Researcher: The target is a lipoyl-binding domain-containing protein from bacteria: MNTIKVKKYSHVLEEYVAAGTITPGFLLEFTSAGEVQAHSNAGQNMLPLFAVEDELQGRGINDDYTADEQVQTWVPYRGDFVYALLKDGEDVAIGDLLESAGDGTLQKHIPDTVSSAGELTSYTNQIVGQALEAVDLTATANTAAGRIKVRIL

The starting minibinder is: HLIVDLDVEIDPDPPNKVTVKIDIDATITPDVNKGIIKVETPDGIIITIDLENGDPKVEVPPTAKVVSLTITREDGGKKITIKIELEIEEP

A model of the two together, with the target as the first chain:
Amino acid sequence: MNTIKVKKYSHVLEEYVAAGTITPGFLLEFTSAGEVQAHSNAGQNMLPLFAVEDELQGRGINDDYTADEQVQTWVPYRGDFVYALLKDGEDVAIGDLLESAGDGTLQKHIPDTVSSAGELTSYTNQIVGQALEAVDLTATANTAAGRIKVRIL
Amino acid sequence: HLIVDLDVEIDPDPPNKVTVKIDIDATITPDVNKGIIKVETPDGIIITIDLENGDPKVEVPPTAKVVSLTITREDGGKKITIKIELEIEEP
Repeated sequence: MNTIKVKKYSHVLEEYVAAGTITPGFLLEFTSAGEVQAHSNAGQNMLPLFAVEDELQGRGINDDYTADEQVQTWVPYRGDFVYALLKDGEDVAIGDLLESAGDGTLQKHIPDTVSSAGELTSYTNQIVGQALEAVDLTATANTAAGRIKVRIL
Repeated sequence: HLIVDLDVEIDPDPPNKVTVKIDIDATITPDVNKGIIKVETPDGIIITIDLENGDPKVEVPPTAKVVSLTITREDGGKKITIKIELEIEEP
């Protein structure tokens, strides 16, 4: 699979300046300067905004943007499929819910729990989507983030 | 009898989050496509909070009888106290 926009109902494509290195498939956030960077807060609120490949410049999903470049971004709709990045060390099954890993990649969402009296916390917009494939990155020789097809929720 | 007490606070300021204080085993899950937060217990009690207006909904398992249910709403529905007293049939 060689494209981030796997199943596309959304036509919302936008360009923003990179604040740093951005890999196609990163979940993005805005800086206070209006630039984009990797989403930086694991498990917290996000807006579905992804870096995509610069195909008009002949670039693929493995061609990073560098600081000050114009990043091609995509705002997916609910039900769109994104070929996102999965954090190294994750073991994800089909149907697992995914959240930001805080570095542009995604991680498995594990619901907050208490085992007696306690305090539960949830962020209102922490779930990015649902895994459409099983991906296991737990092998000790694996050092790169994987890719995973995600249905946006 | 089982007594379940919840204090729910919906934080309208960024980062928008919900805090639930509860006195039994429970799990919190956002229901992404419905604008709700769901709190579930192992006994099958489900408390659902509508994120737009703070309206609570309480569901109990069929083996439970509700003895009392008290819901107090303050601060425009952003602070909710729920007290549930149940009689649960043993399996």

Modeller: All structures and outcomes here come from computed predictions, not from measurements.

Researcher: Does Pro30Ala in the binder weaken or strengthen predicted binding?

Modeller: It strengthens it greatly, and this becomes the parent, the design we edit next. Pro30 rests against target Gln126, whereas Ala30 forms a backbone hydrogen bond with target Asp112. The binder shifts, with its Ala26 changing partners from target Val114 to Ser116. Alanine has the backbone NH that proline lacks, which probably allows the new strand pairing.

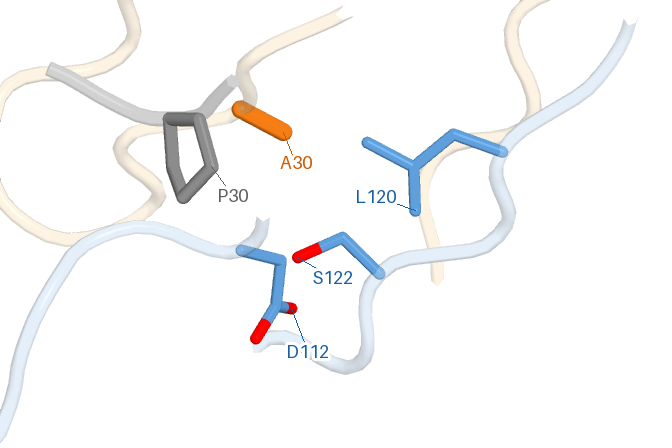
Pro30Ala near target Asp112, Leu120 and Ser122, with the old binder laid onto the new pose, the old side chain gray, the new one orange and target residues blue. Only one of the repeated predictions is pictured each time, with dashes for its possible hydrogen bonds; the text goes by what most predictions agree on, which may be fewer bonds.

Researcher: Is Ala30Arg something I'd regret ordering, binding-wise?

Modeller: Probably; predicted binding gets far worse. The bond to target Asp112 goes, and arginine hydrogen-bonds to the target backbone at Tyr123 and Thr124. Binder Ala26 slips back to target Val114, suggesting that the long, charged side chain doesn't fit the parent's pairing.

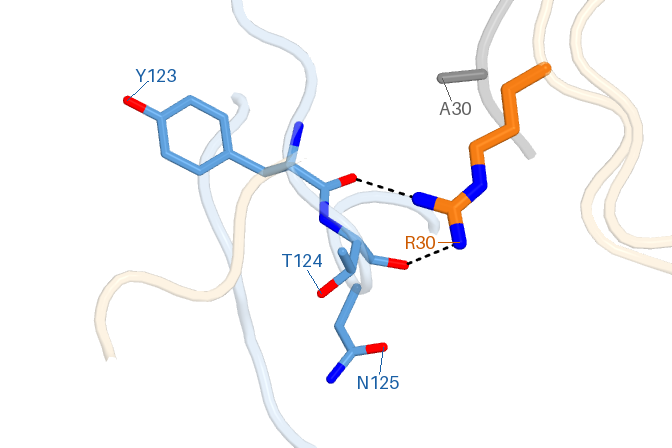
Ala30Arg near target Tyr123, Thr124 and Asn125, with the old binder laid onto the new pose.

Researcher: Would Asn16Tyr + Ala26Arg + Asp31Pro tighten or loosen the grip?

Modeller: Loosen it sharply in the prediction, leaving no reliable placement. In the parent, Asn16 makes backbone bonds to target Thr124, Ala26 to target Ser116 and Ala117, and Asp31 touches target Pro111. Proline may disturb the strand, but no edit can be singled out.

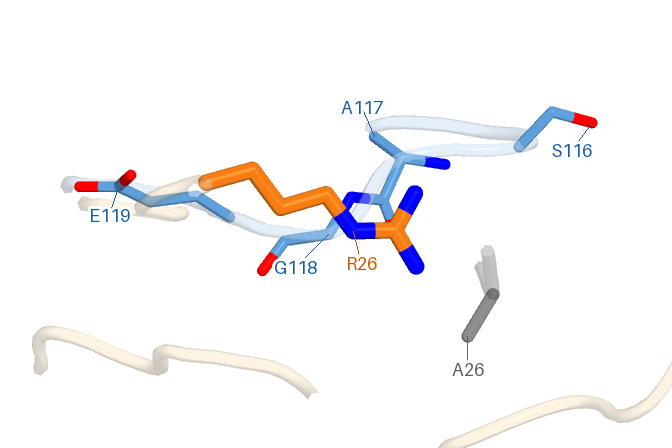
Ala26Arg laid onto the parent's pose, beside target Ser116, Ala117, Gly118 and Glu119.

Researcher: Choose one label for Ile28Leu: beneficial, detrimental, or neutral.

Modeller: Strongly detrimental, as computed. Ile28 pairs with the backbone of target Val114 and nestles against Val114, Glu119 and Leu120. With leucine, no dependable complex emerges. The two are the same size, so shape probably matters: isoleucine branches at the beta carbon, next to the backbone, which suits strands.

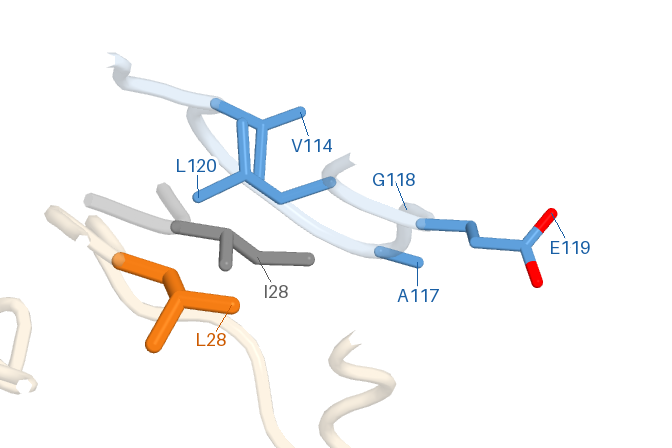
Ile28Leu beside target Val114, Ala117, Gly118, Glu119 and Leu120.

Researcher: Is Ile22Val likely to harm binding?

Modeller: No, it's predicted to be neutral, and the parent stays. Both residues touch target Gly118 and bond to its backbone, so isoleucine's extra carbon seems dispensable here.

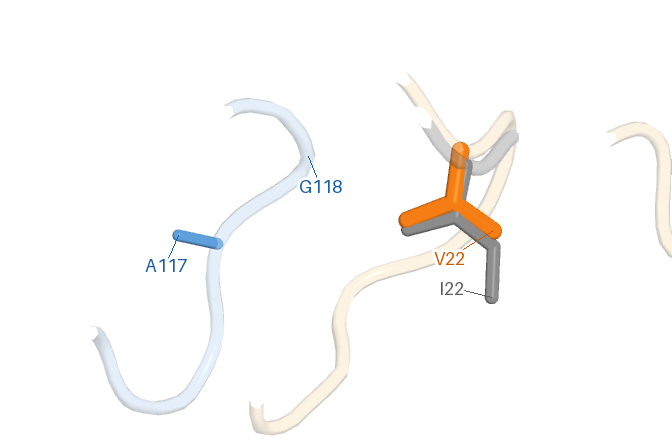
Ile22Val beside target Ala117 and Gly118.

Researcher: Would dropping Ile28Val from the panel mean missing a better binder?

Modeller: No, drop it; predicted binding declines steeply and the placement becomes uncertain. Valine keeps the beta branch but offers less to target Val114, Glu119 and Leu120. Together with leucine's result, this suggests the position needs both isoleucine's shape and its reach.

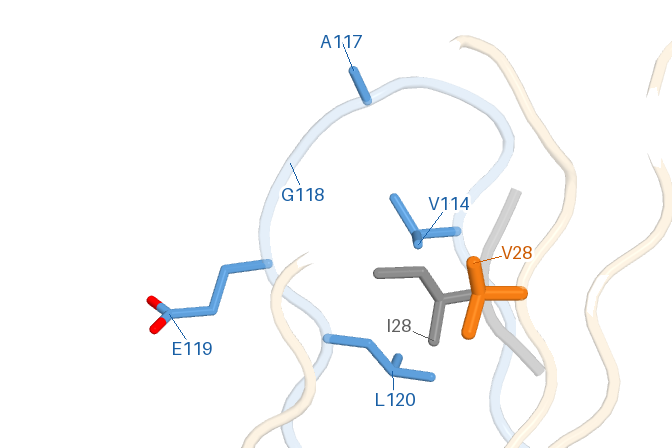
Ile28Val beside target Val114, Ala117, Gly118, Glu119 and Leu120.

Researcher: Does Val18Ile weaken or strengthen binding?

Modeller: It strengthens predicted binding and joins the parent. The backbone bond to target Ser122 holds, and the longer side chain now reaches target Thr124, plausibly burying more surface.

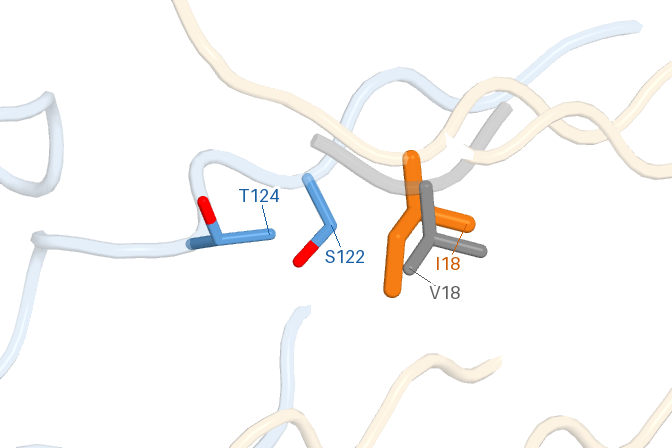
Val18Ile beside target Ser122 and Thr124.

Researcher: Would I regret ordering Ile22Tyr?

Modeller: Probably; modelled binding is far worse, with no trustworthy pose. Isoleucine and valine both fit against target Gly118, so an aromatic ring may be too bulky to preserve the pairing there.

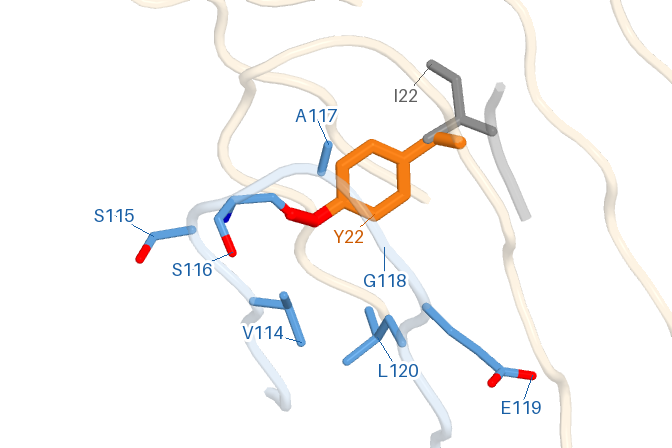
Ile22Tyr beside the target stretch from Val114 to Leu120.

Researcher: Would Asp25Ile tighten or loosen the grip?

Modeller: It's expected to loosen it. This binder loop position leans on target Ser116 with either residue, so the contacts don't explain the decline.

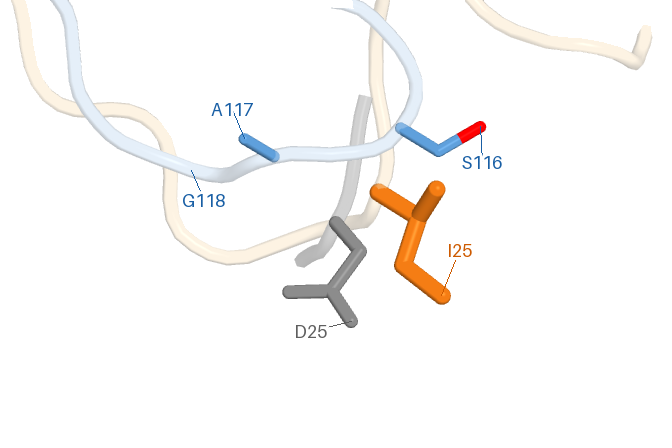
Asp25Ile beside target Ser116, Ala117 and Gly118.

Researcher: Is Thr19Tyr beneficial, detrimental, or neutral?

Modeller: Neutral in the prediction, so the parent keeps threonine. Tyrosine retains the contact with target Glu119 and adds a hydrogen bond to it, but binder Lys21 loses touch with that glutamate. The two changes may cancel.

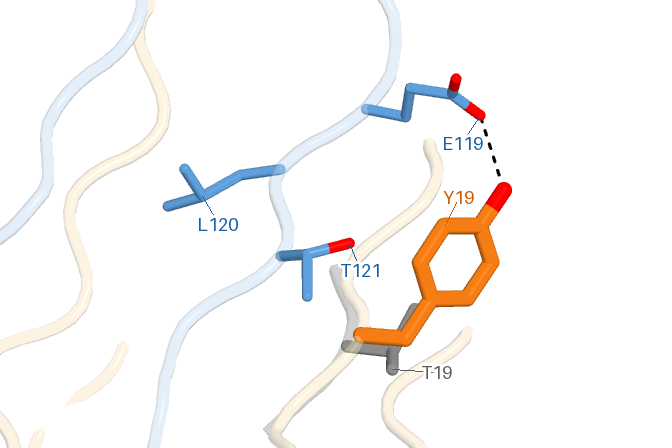
Thr19Tyr beside target Glu119, Leu120 and Thr121.

Researcher: Is Asp25Pro + Ala30Ile + Asn33Tyr likely to be harmful?

Modeller: No, it's predicted to be beneficial, and all three enter the parent. Ile30 keeps the backbone bond to target Asp112 and adds packing against Leu120 and Ser122. Pro25 still meets target Ser116, Tyr33 still meets target Leu97 and Ile127, and binder Asn16 gains a hydrogen bond to target Asn45. The added nonpolar packing is a plausible cause, though no edit is tested alone.

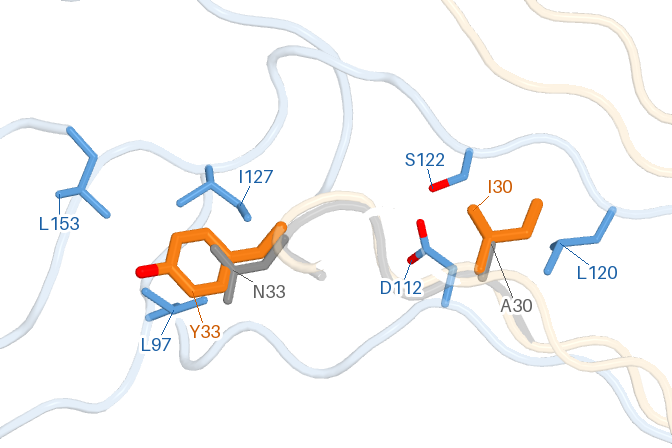
Ala30Ile + Asn33Tyr among target Leu97, Asp112, Leu120, Ser122, Ile127 and Leu153.

Researcher: Would dropping Lys17Thr + Ile18Ala + Ile30Asn mean missing a better binder?

Modeller: No, computed binding falls a long way. Thr17 keeps lysine's contacts with target Thr121 and Tyr123, but Ala18 no longer reaches target Thr124. Asn30 hydrogen-bonds to target Ser122 while giving up Leu120. Binder Asn16 and Ile28 also lose hydrogen bonds. Reduced nonpolar packing may be the main cost, but the edits aren't separated.

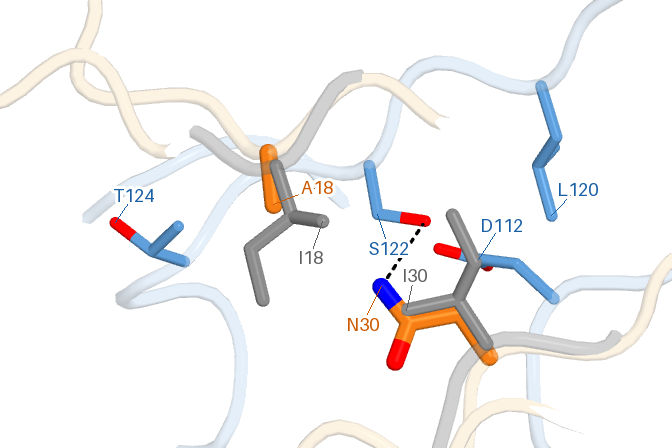
Ile18Ala + Ile30Asn beside target Asp112, Leu120, Ser122 and Thr124.

Researcher: Does Asp31Ile weaken or strengthen binding?

Modeller: It weakens predicted binding severely, and the binder can't be placed with confidence. Asp31 simply lies against target Pro111, a contact that doesn't account for so large an effect.

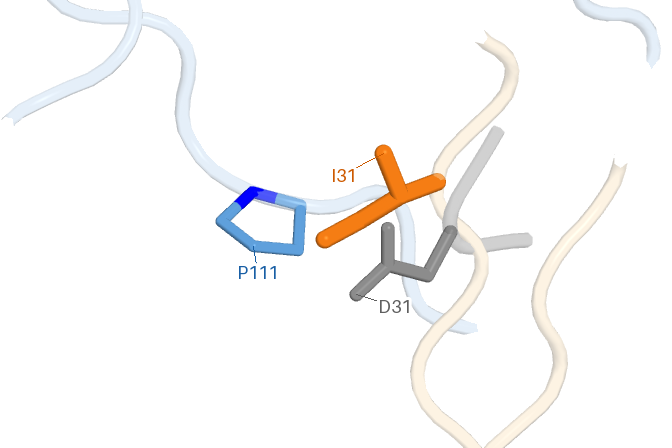
Asp31Ile beside target Pro111.

Researcher: Is Asn16Arg + Ile24Tyr + Thr29Tyr an order I'd regret?

Modeller: Probably; predicted binding gets worse. Arg16 keeps backbone bonds but loses asparagine's side-chain hydrogen bonds to target Asn45, Thr124 and Asn125. Tyr29 trades threonine's hydrogen bond with target Thr113 for contact with Pro111. Binder position 24 only grazes the target either way. Either loss of polar contacts could contribute.

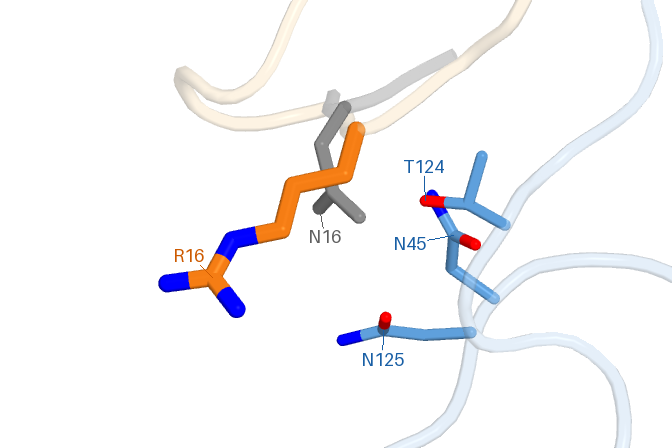
Asn16Arg beside target Asn45, Thr124 and Asn125.

Researcher: Would Val20Phe tighten or loosen the grip?

Modeller: Loosen it greatly in the model, which settles on no convincing arrangement. Val20 pairs with the backbone of target Leu120, and a phenyl ring may crowd the strands apart.

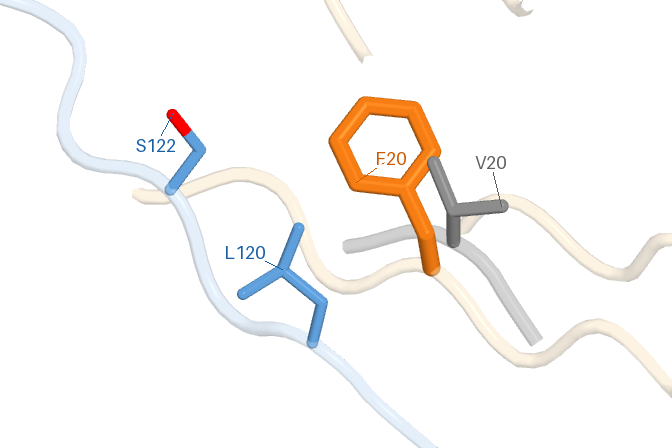
Val20Phe beside target Leu120 and Ser122.

Researcher: Choose a label for Ile18Tyr + Pro25Met + Ala26Phe: beneficial, detrimental, or neutral.

Modeller: Highly detrimental by prediction, without a credible complex to inspect. In the parent, Ile18 meets target Ser122 and Thr124, Pro25 touches target Ser116, and Ala26 pairs with target Ser116 and Ala117. All three replacements are larger, so crowding is plausible, though I can't say where.

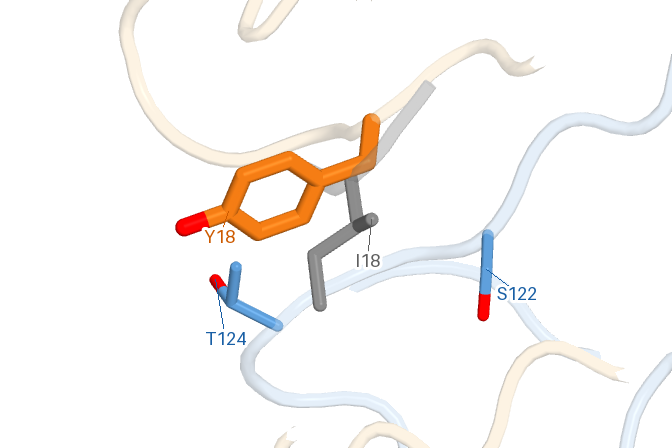
Ile18Tyr beside target Ser122 and Thr124.

Researcher: Is Asn16Phe + Ile24Lys + Thr29Tyr likely to harm binding?

Modeller: Yes, it's predicted to be harmful. Phe16 keeps backbone bonds to target Thr124, but its ring can't replace asparagine's hydrogen bonds to Asn45, Thr124 and Asn125. Tyr29 again leaves target Thr113 for Pro111, while Lys24, like isoleucine, hardly meets the target. Since Thr29Tyr recurs, the decline can't be pinned on position 16.

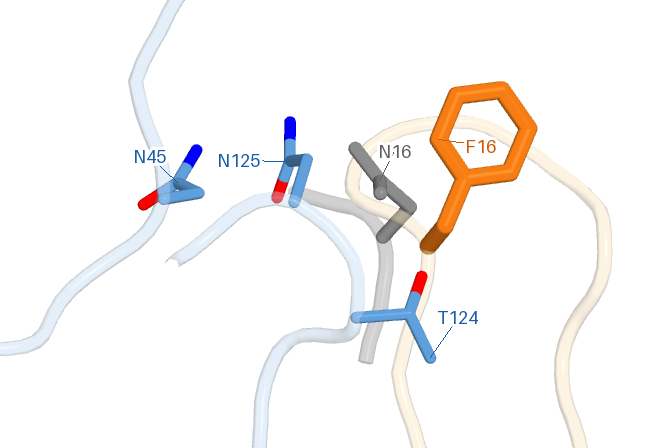
Asn16Phe beside target Asn45, Thr124 and Asn125.

Researcher: Would dropping Thr27Met + Thr29Tyr + Tyr33Met mean missing a better binder?

Modeller: No, predicted binding declines. Met27 gains packing and a backbone bond with target Ser115, which threonine only brushes, and Met33 stays against target Leu97 and Ile127. However, Tyr29 loses the hydrogen bond to target Thr113, Ala26 its bond to target Ser116, and Asn16 its side-chain bond to target Asn45. Those losses apparently outweigh the gain.

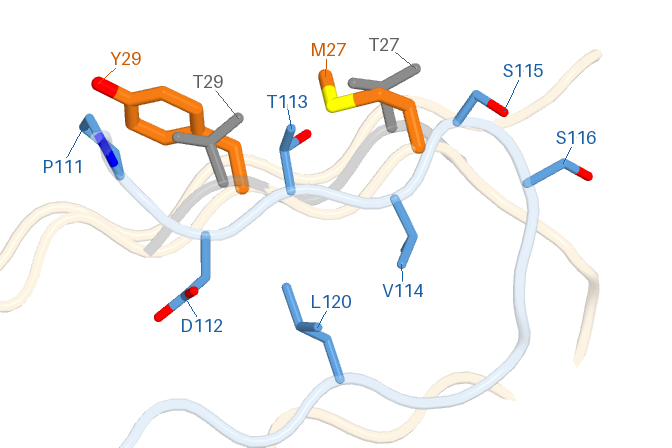
Thr27Met + Thr29Tyr beside target Pro111 through Ser116 and Leu120.

Researcher: Which design comes out best overall?

Modeller: The one carrying Val18Ile + Asp25Pro + Pro30Ile + Asn33Tyr, predicted to bind far better than the start: HLIVDLDVEIDPDPPNKITVKIDIPATITIDVYKGIIKVETPDGIIITIDLENGDPKVEVPPTAKVVSLTITREDGGKKITIKIELEIEEP

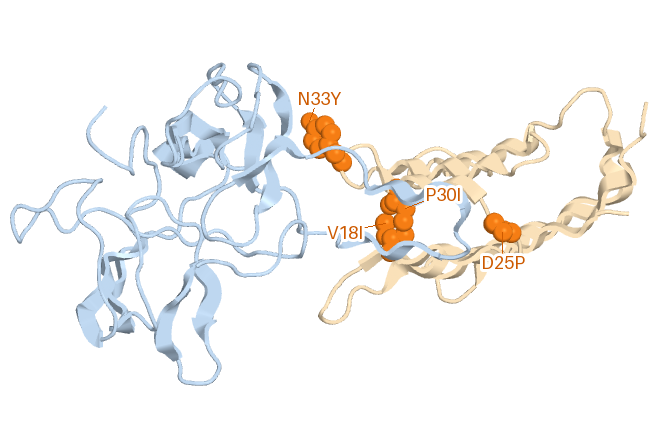
The final complex, with the target pale blue, the binder pale orange and side chains that differ from the start as orange spheres.

Researcher: What does this target want from a binder?

Modeller: The predictions favor backbone pairing along two binder strands. Positions 18, 20 and 22 pair with target Ser122, Leu120 and Gly118, while 26, 28 and 30 pair with target Ser116, Val114 and Asp112. Beta-branched, nonpolar side chains suit most of these: isoleucine at 18 and especially 28, valine at 20, and either at 22. Alanine works at 30, as does isoleucine alongside Pro25 and Tyr33.

They also favor keeping binder Asp31 and, on evidence from combined edits only, a small Ala26 and the hydrogen bonds of Asn16 and Thr29. They argue against proline or arginine at 30, aromatic rings at 20 or 22, leucine or valine at 28, and isoleucine at 25 or 31.